# Design review: a minibinder against a MarR family regulator

The target is a DNA-binding transcriptional regulator of the MarR family.

Target sequence: MDFARAKQVNDAVRTLAMRHRAAAAQLLAPLGLHPGQEVLLLELHASGPRTQAQLAAASGCEPPTITGSVRRLEAAGLVVRRPSPTDGRATIVELSDRARSLLPALEDAWCELAARTLAAVSTDPDGLTATLAEAAEGLRPPG

Starting binder: SPMSEEDQARVDQLRQELDEAFDRENELLRELDEAGENAPELDRQLDEIEDRIDEILQEIIDIMDQ

In silico complex, binder last:
């Protein structure tokens, strides 16, 4: 692959990421959330209580940044933390009642973000999710 | 409208500032993890850097959409 084509690919990825985050920020601001916080709340809603390690795995965050992110949500009253009864070194995270009351509006914002993301996609919009997932998996560090 | 050379240079500068802001955010999150409980100054700094990130992104988008 020559440099001109490489630049086109990398620029397209960067532009999409920037515009998606900006749109997310606009849609999440009325809920008092910053981009990234919705990922953790939606994961807890879908899966129930999780350890911080499980949240890191689901969100792709490094362990130190997930703990900081969870502590920020706890300070905002959106999650509660408790020690794991089966692993004394693990912390269980679960939604607060305030976060549960926020979920319908959050789900609406998430659906609107997806709709905006796809609005002008004319080439196989239904296949875009799979294509993006394959690209993201290809960038996973070797383990 | 096509982006002027001046606007492109401004966007490039803002992209650099954005990268630095993300790096700072990650540093603050690591510091929050290390602090244990009750770090309200780190929480305040994280609020500020996240707001700054959102402002930079919106400025880039506004320039690109002019």
């Amino acid at each position: 692959m020559d440099f001109a084509r490489a630049k086109q690919v990398n620029d397209a990825v960067r532009t999409l990421a920037m515009r998606h985050r900006a749109a997310a920020a606009q849609l999440l601001a009325p809920l008092g959330l910053h981009p990234g916080q919705e990922v953790l709340l939606l994961e807890l809603h879908a899966s129930g209580p999780r350890t911080q390690a499980q949240l890191a795995a689901a969100s792709g965050c490094e362990p130190p940044t997930i703990t900081g992110s969870v502590r920020r949500l706890e300070a905002a009253g959106l999650v509660v933390r408790r020690p794991s009864p089966t692993d004394g070194r693990a912390t269980i995270v679960e939604l607060s009642d305030r976060a549960r009351s926020l979920l319908p509006a959050l789900e609406d914002a998430w659906c609107e973000l997806a709709a905006r993301t796809l609005a002008a996609v004319s080439t196989d919009p239904d296949g875009l999710t799979a294509t993006l997932a394959e690209a993201a998996e290809g960038l996973r560090p070797p383990g | 409208s096509p982006m002027s050379e001046e606007d492109q240079a401004r966007v490039d500068q803002l992209r650099q500032e954005l990268d630095e802001a993300f790096d700072r955010e990650n540093e603050l999150l690591r510091e929050l993890d290390e602090a244990g409980e009750n770090a309200p100054e780190l929480d305040r700094q994280l609020d500020e850097i996240e707001d700054r990130i959102d402002e930079i992104l919106q400025e880039i988008i506004d320039i690109m959409d002019q």

All structures and binding effects here are computed estimates, and confirming them would take experiments.

## The second helix and the target's arginines

Round 1 makes the swap L57N in the binder's second helix, where Leu57 rests against the target's Met18 and Arg21. In our computational screen, L57N is predicted to strengthen binding, and it becomes the incumbent, the design that the next swaps are made on and compared with. Asn57 stays against Met18 and hydrogen-bonds to its backbone. The binder's Asp54 and Asp43 gain salt bridges to target Arg21 and Arg72 respectively, while its Gln58 loses a hydrogen bond to target Gln26. A polar side chain probably suits this partly charged spot better than leucine.

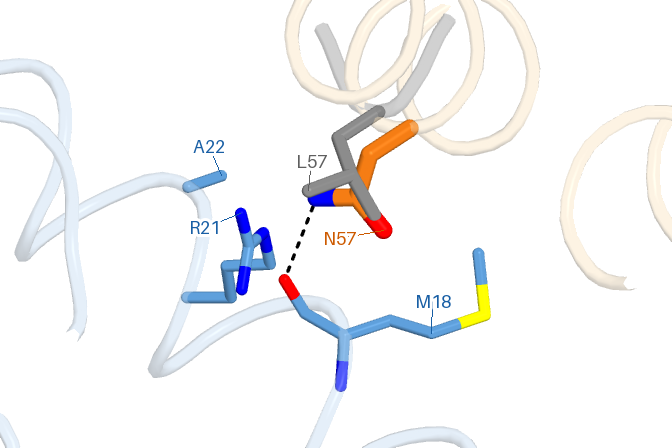
L57N beside target Met18, Arg21 and Ala22, with the old side chain gray, the new one orange and target residues blue. Throughout, dashed lines are the polar contacts of just the one model drawn; some don't hold up in repeat predictions, and the text doesn't count them.

Round 2 tries M64E, replacing a methionine that only grazes target Thr15 and Arg19. The predicted consequence for complex formation is a large loss, so Met64 stays. Glu64 does form a salt bridge with Arg19, while the binder's Asp43 loses its bridge to target Arg72. These contacts do not explain so steep a drop.

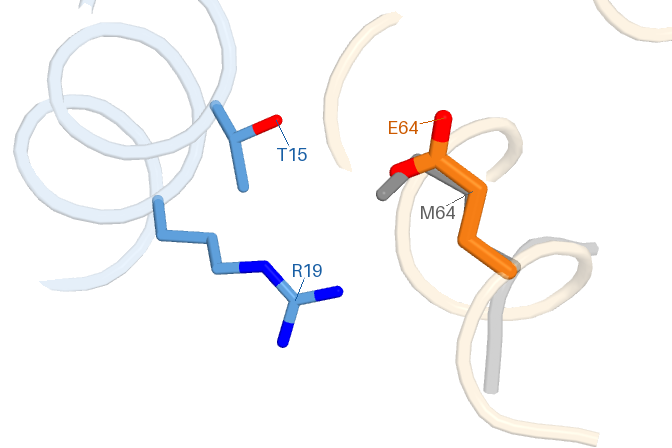
M64E with target Thr15 and Arg19.

Round 3 pairs L32M with L46F. Leu32, in the first helix, lies against target Gly68, Arg71 and Arg72 and makes a backbone hydrogen bond with Arg71; Leu46, in the second, leans on Arg72. The predicted effect on binding is negative, and both leucines stay. Met32 and Phe46 contact only Arg72, and the binder's Asp43 loses its bonds to that residue. The larger side chains may fit poorly here, though neither is tested alone.

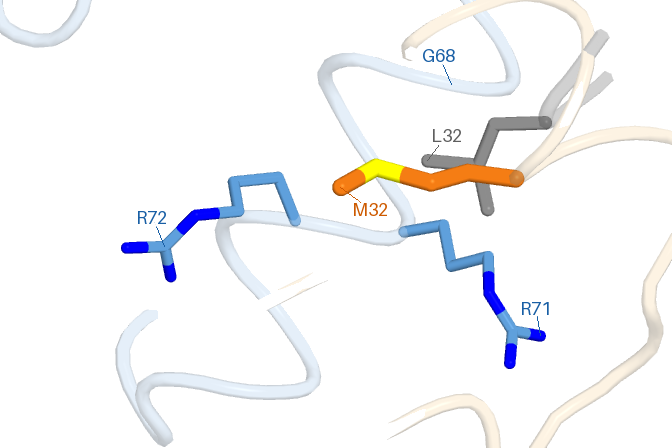
L32M with target Gly68, Arg71 and Arg72.

Round 4 reverses a charge with E50K. Glu50 sits against the target's loop residue His34 and forms a salt bridge with Arg72. The screen predicts weaker binding, and the swap is dropped. Lys50 still reaches His34 but cannot pair with Arg72, and a positive charge beside that arginine is probably unwelcome.

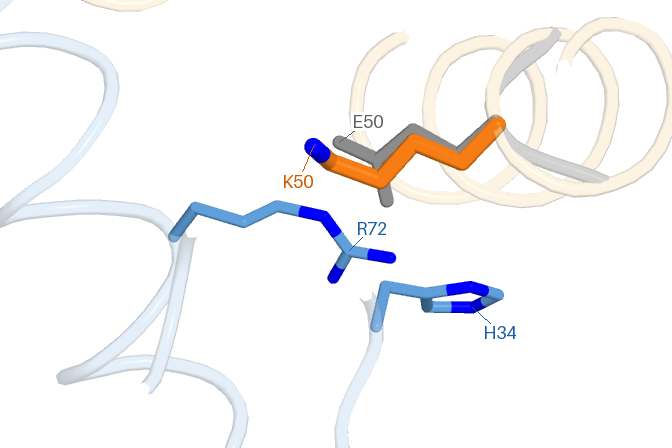
E50K with target His34 and Arg72.

## The surface around target Met18 and Arg21

Round 5 combines D54T and N57A. Asp54 has a salt bridge to target Arg21 and a hydrogen bond to His34, while Asn57 bonds to the backbone of Met18. The computed result is a loss for the complex, and the incumbent stands. Thr54 merely brushes Arg21 and Ala25, and Ala57 touches Met18 without the hydrogen bond. A new bridge from binder Asp19 to target Arg14 apparently cannot make up for the missing polar contacts.

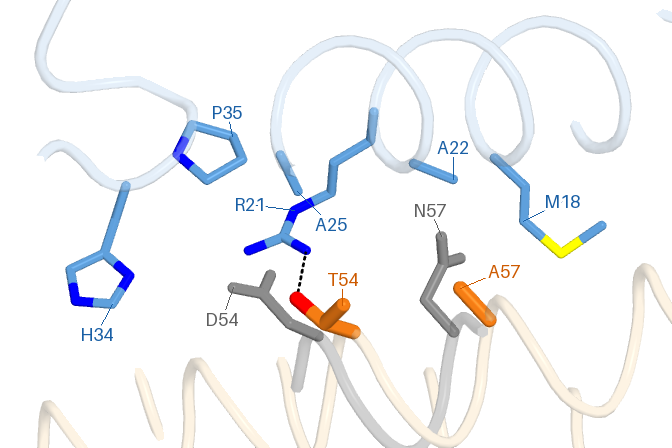
D54T and N57A with target Met18, Arg21, Ala25 and His34.

Round 6 repeats D54T, this time with R15W. Besides removing Asp54's bonds to target Arg21 and His34, this replaces a first-helix arginine that lies against the like-charged target Arg14. The predicted effect is about neutral, and neither swap is kept. Trp15 contacts Arg14 and Met18, Thr54 again makes little contact, and the binder's Glu50 switches its bridge from target Arg72 to Arg21. That switch may cover for Asp54, or the tryptophan may offset a cost of D54T.

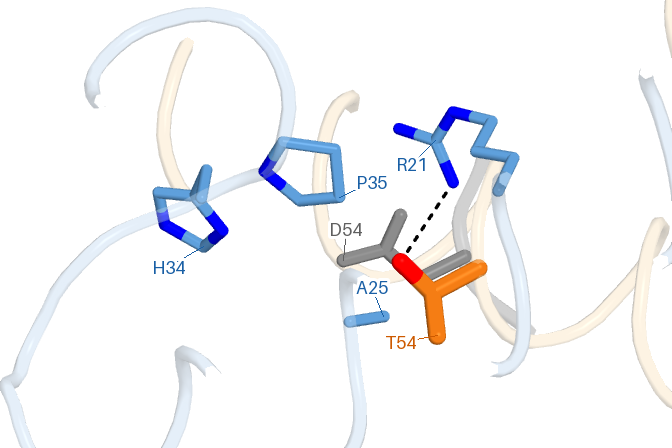
D54T with target Arg21, Ala25, His34 and Pro35.

## The binder's loop and the two helices

Round 7 introduces G36Y and L46Y. Gly36, in the loop between the binder's helices, makes a backbone hydrogen bond with target Arg71, and Leu46 rests on Arg72. Binding is predicted to weaken sharply, and the pair is discarded. The binder can no longer be placed reliably, so there are no new contacts to read. The loop may need glycine's flexibility, or a ring at 46 may crowd the interface, as is also possible in round 3.

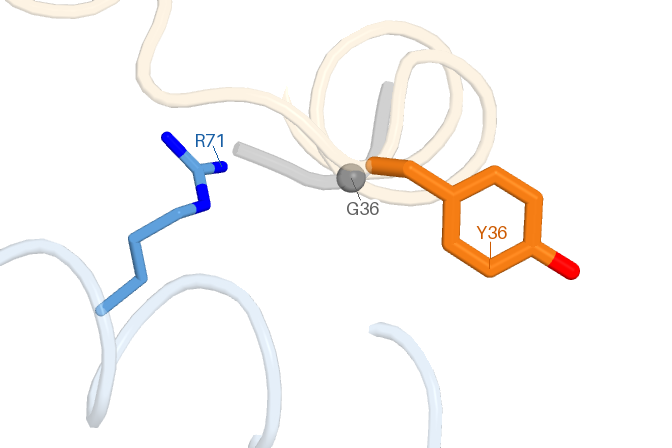
G36Y with target Arg71.

Round 8 tests N38D with N57S. Asn38, in the loop, skims target Arg71, while Asn57 holds the backbone of Met18. Complex formation is predicted to suffer, and both asparagines stay. Asp38 remains marginal, and Ser57 finds no stable partner. The binder's Leu32 and Asp43 lose contacts with target Arg72, although its Asp19 gains a bridge to Arg14. As in round 5, shortening residue 57 is a plausible cause, but it is not isolated.

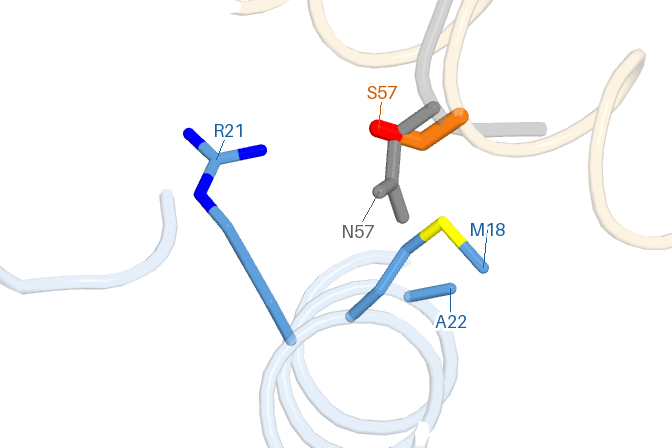
N57S with target Met18, Arg21 and Ala22.

Round 9 makes L29M in the first helix, where Leu29 covers target Thr65 and Gly68. The computed effect is essentially neutral, so leucine stays. Met29 shifts to Gly68, Ser69 and Arg72, and the binder's Asp54 picks up contact with target Ala25. Glycine leaves an open patch on the target helix, which either hydrophobic side chain seems able to cover.

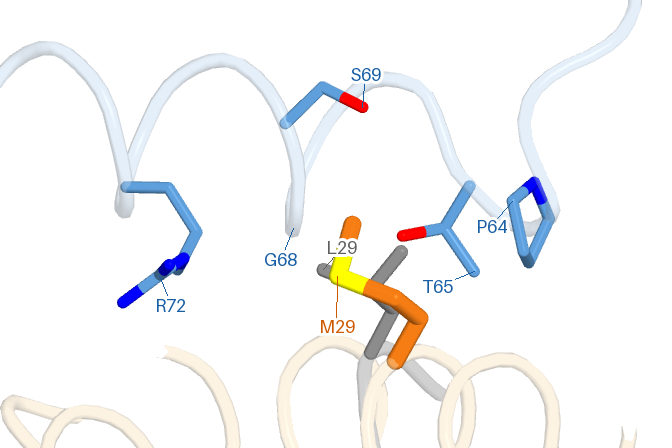
L29M with target Thr65, Gly68, Ser69 and Arg72.

## The Met18 side and the Arg72 side

Round 10 joins R15W to N57E. Arg15 lies against target Arg14, and Asn57 is hydrogen-bonded to the backbone of Met18. The screen predicts stronger binding, and this design becomes the incumbent. Trp15 spreads over Arg14, Thr15 and Met18, while Glu57 lies along Met18 and Arg21 and forms a salt bridge with the latter. The binder's Ile61 loses contact with target Arg19. Replacing a repulsive charge with an aromatic surface and adding a complementary charge could both help, and the credit cannot be divided.

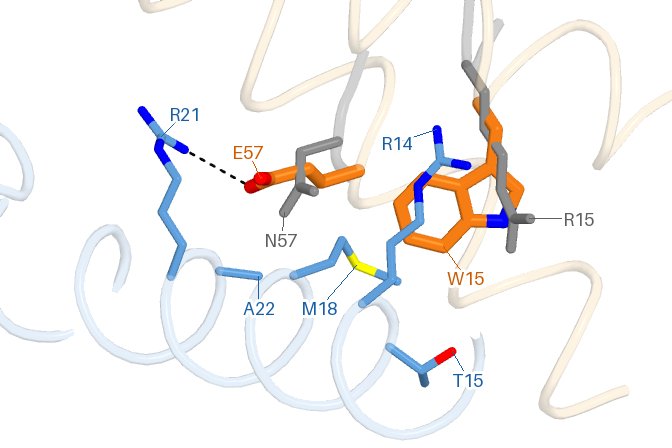
N57E and R15W with target Arg14, Thr15, Met18 and Arg21.

Round 11 tries E57L with M64E. Glu57 contacts target Met18 and bridges to Arg21, while Met64 lightly touches Thr15, Met18 and Arg19. The predicted loss is large, and the incumbent stands. No dependable bound arrangement emerges. Both swaps agree with earlier evidence: leucine trails asparagine in round 1, and M64E alone is very costly in round 2.

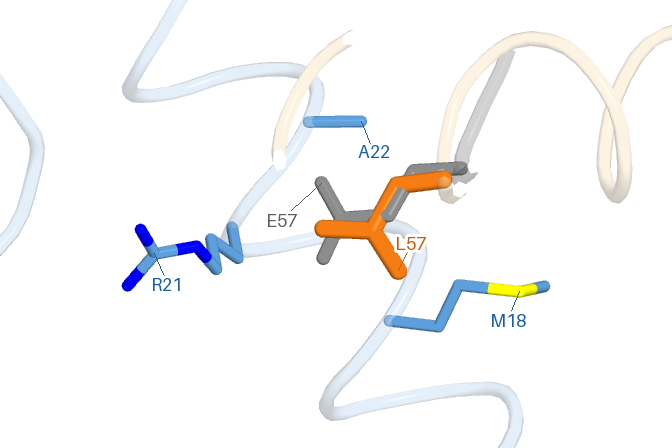
E57L with target Met18, Arg21 and Ala22.

Round 12 trims the leucine resting on target Arg72 with L46A. The predicted effect on binding is about neutral, and Leu46 stays. Ala46 still touches Arg72, though the binder's Leu32 loses contact with target Gly68. Leucine's bulk seems to add little here.

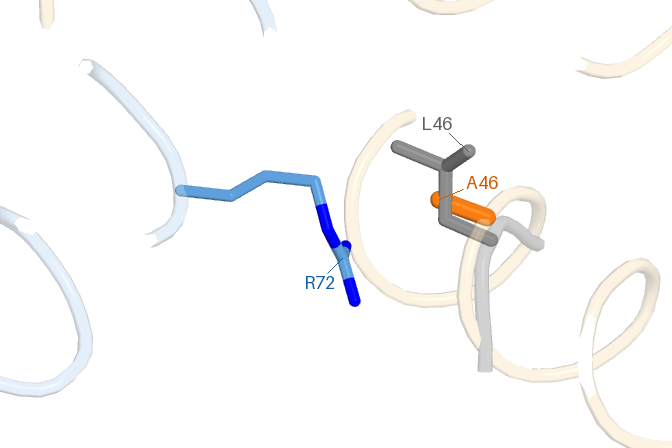
L46A with target Arg72.

Round 13 combines E57W and I60T. Both old residues contact target Met18, and Glu57 also pairs with Arg21. Binding is predicted to weaken greatly, so neither swap is kept. The model gives no trustworthy placement of the binder. Losing the acid, adding a bulky ring and reducing the hydrophobic cover on Met18 are all possible causes.

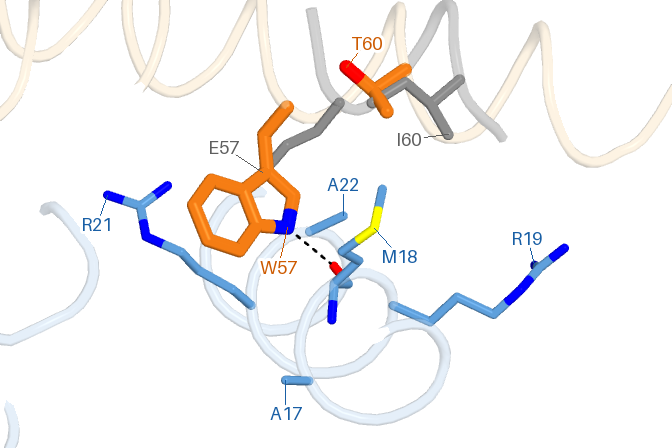
E57W and I60T with target Ala17, Met18, Arg19 and Arg21.

Round 14 makes E57R alone, replacing the glutamate that touches target Met18 and bridges to Arg21. The computed consequence is a large loss, and Glu57 stays. Arg57 lies against Arg21, positive beside positive. The binder's Asp54 also loses its bridge to Arg21, gaining a hydrogen bond to target His34, and Trp15 slips off target Thr15. Charge repulsion is the likely reason, and with only one swap this is strong evidence that position 57 matters.

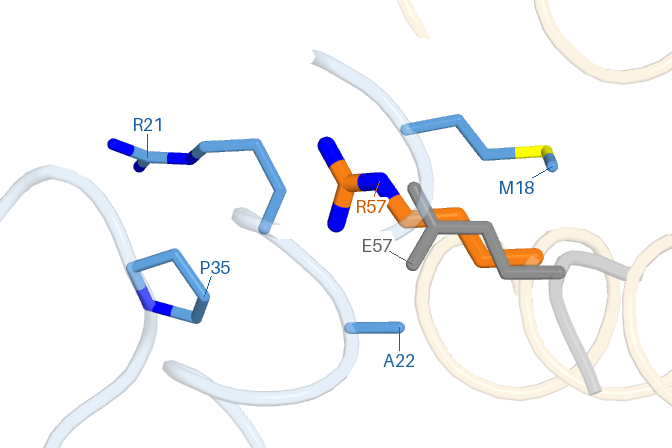
E57R with target Met18, Arg21, Ala22 and Pro35.

Round 15 removes two acids with D43S and E57S. Asp43 now only grazes target Arg72, whereas Glu57 is paired with Arg21. The predicted effect is strongly negative, and the incumbent stands. Ser43 remains peripheral, Ser57 touches only Met18, and the binder's Leu32 loses its backbone hydrogen bond with target Arg71. The missing bridge to Arg21 is the more obvious suspect, though D43S may contribute.

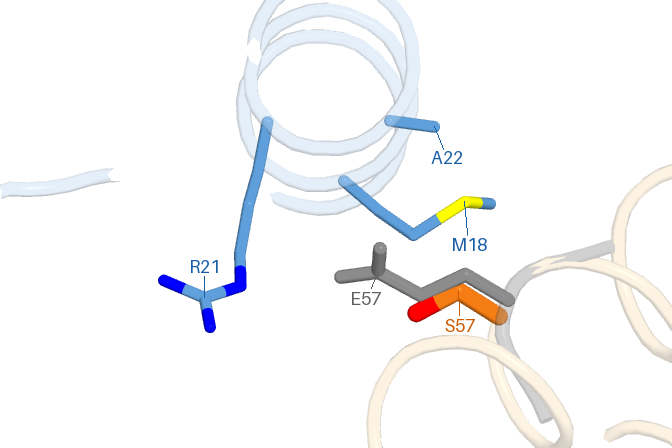
E57S with target Met18, Arg21 and Ala22.

## The Thr67 patch and the binder's acids

Round 16 pairs D33R with I53V. Asp33, in the first helix, touches target Thr67, and Ile53, in the second, touches Arg21. The screen predicts little change in binding, and the pair is not kept. Arg33 contacts Pro64 and Thr67 and hydrogen-bonds to the Pro64 backbone, while Val53 still meets Arg21. Either both positions are tolerant or the two effects cancel.

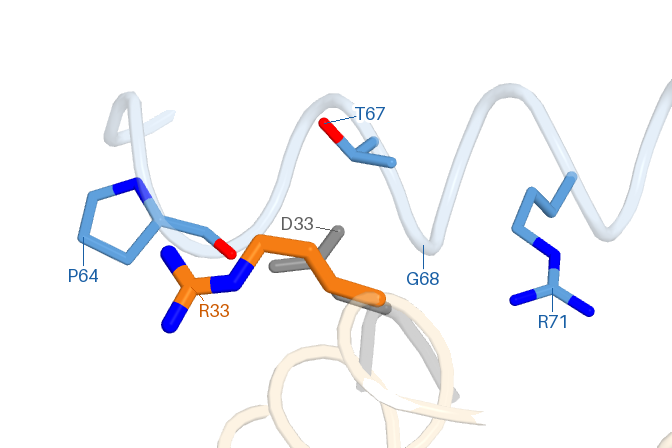
D33R with target Pro64, Thr67, Gly68 and Arg71.

Round 17 tests D47H and E57D. Asp47 forms a salt bridge with target Arg72, and Glu57 forms one with Arg21. A large loss is predicted for the complex, so both original residues stay. His47 hardly reaches Arg72. Asp57 keeps the bridge and touches Met18, but no longer lies along Arg21, and the binder's Asp54 loses its own bridge there. The shorter acid may fit less well, or the lost charge at 47 may account for the drop.

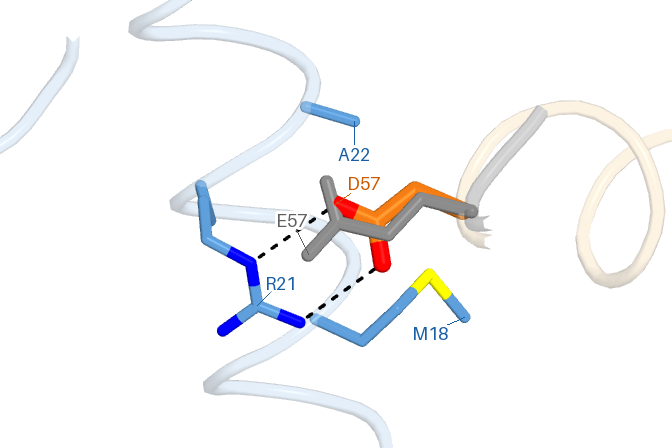
E57D with target Met18, Arg21 and Ala22.

Round 18 makes D33A and Q66K. Asp33 touches target Thr67, while the C-terminal Gln66 has no lasting contact with the target. The predicted effect is positive, and this design becomes the incumbent. Ala33 nestles against Pro64 and Thr67, Lys66 also stays clear of the target, and the binder's Trp15 loses contact with target Thr15. A small nonpolar residue may suit this uncharged patch better than aspartate or arginine, but an indirect benefit from Lys66 cannot be excluded.

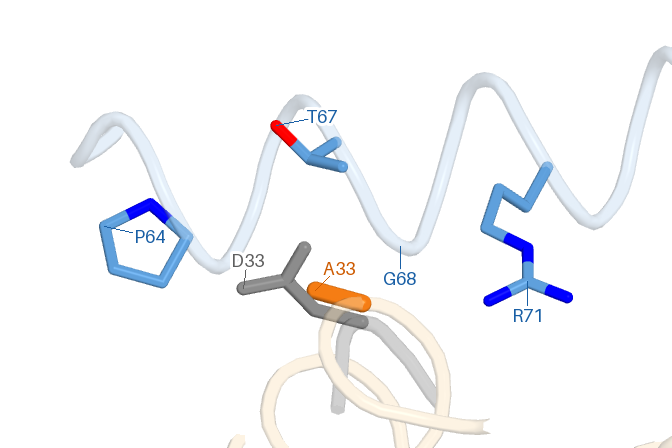
D33A with target Pro64, Thr67, Gly68 and Arg71.

Round 19 combines D54E and E57G. Both old residues form salt bridges with target Arg21, and Glu57 also contacts Met18. Binding is predicted to weaken, and the incumbent stands. Glu54 rests against Ala25 without bridging to Arg21, and Gly57 scarcely meets Met18. Losing both bridges probably matters, and glycine may also loosen the helix.

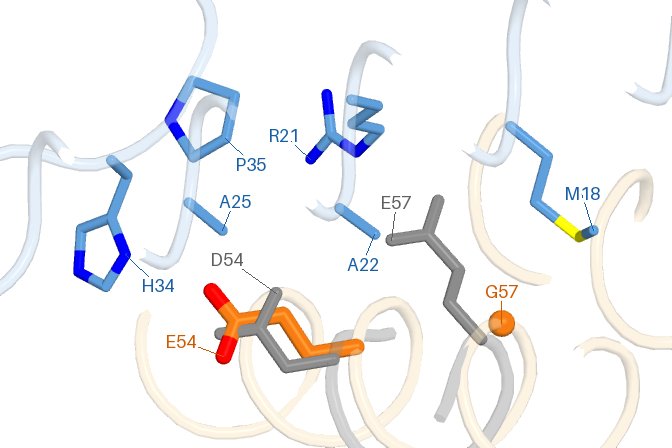
D54E and E57G with target Met18, Arg21, Ala25 and His34.

## What the target wants

The best design is the incumbent from round 18, which differs from the start by R15W, D33A, L57E and Q66K. It is predicted to bind far better than the start, with a confidently modelled interface.

Final binder: SPMSEEDQARVDQLWQELDEAFDRENELLRELAEAGENAPELDRQLDEIEDRIDEIEQEIIDIMDK

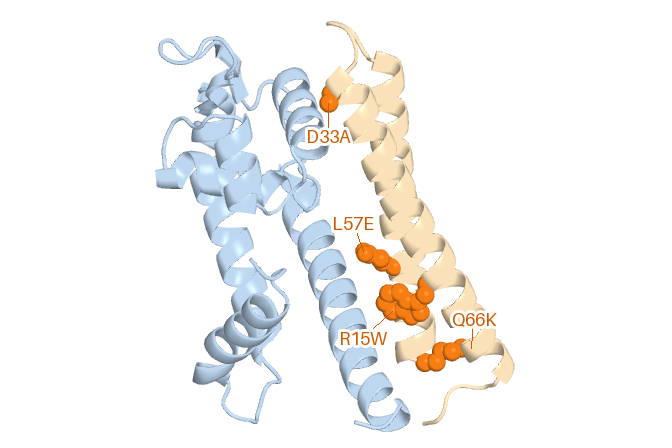
The final complex, with the target pale blue, the binder pale orange and side chains that differ from the start as orange spheres.

The predictions favor acids facing the target's arginines and nonpolar cover over its Met18. Binder position 57 combines these roles, with glutamate long enough to lie along Met18 and Arg21 while supplying the opposite charge. Asp54 shares Arg21, Asp47 pairs with Arg72, and Asp65, never varied, pairs with Arg19. Trp15, Ile60 and Ile61 surround Met18, although their separate contributions are untested.

At the other end, the predictions favor keeping binder Leu32 and Gly36, which make backbone hydrogen bonds with target Arg71, and the best design sets a small Ala33 against Pro64 and Thr67. Position 29 accepts leucine or methionine, and position 46 leucine or alanine.

The clearest things to avoid, as modelled, are a positive charge at binder position 50 or 57 and glutamate at 64, where even a new salt bridge accompanies a large loss. Short or bulky replacements at 57 and aromatic rings at 36 or 46 also fare poorly, though each is seen only alongside another swap.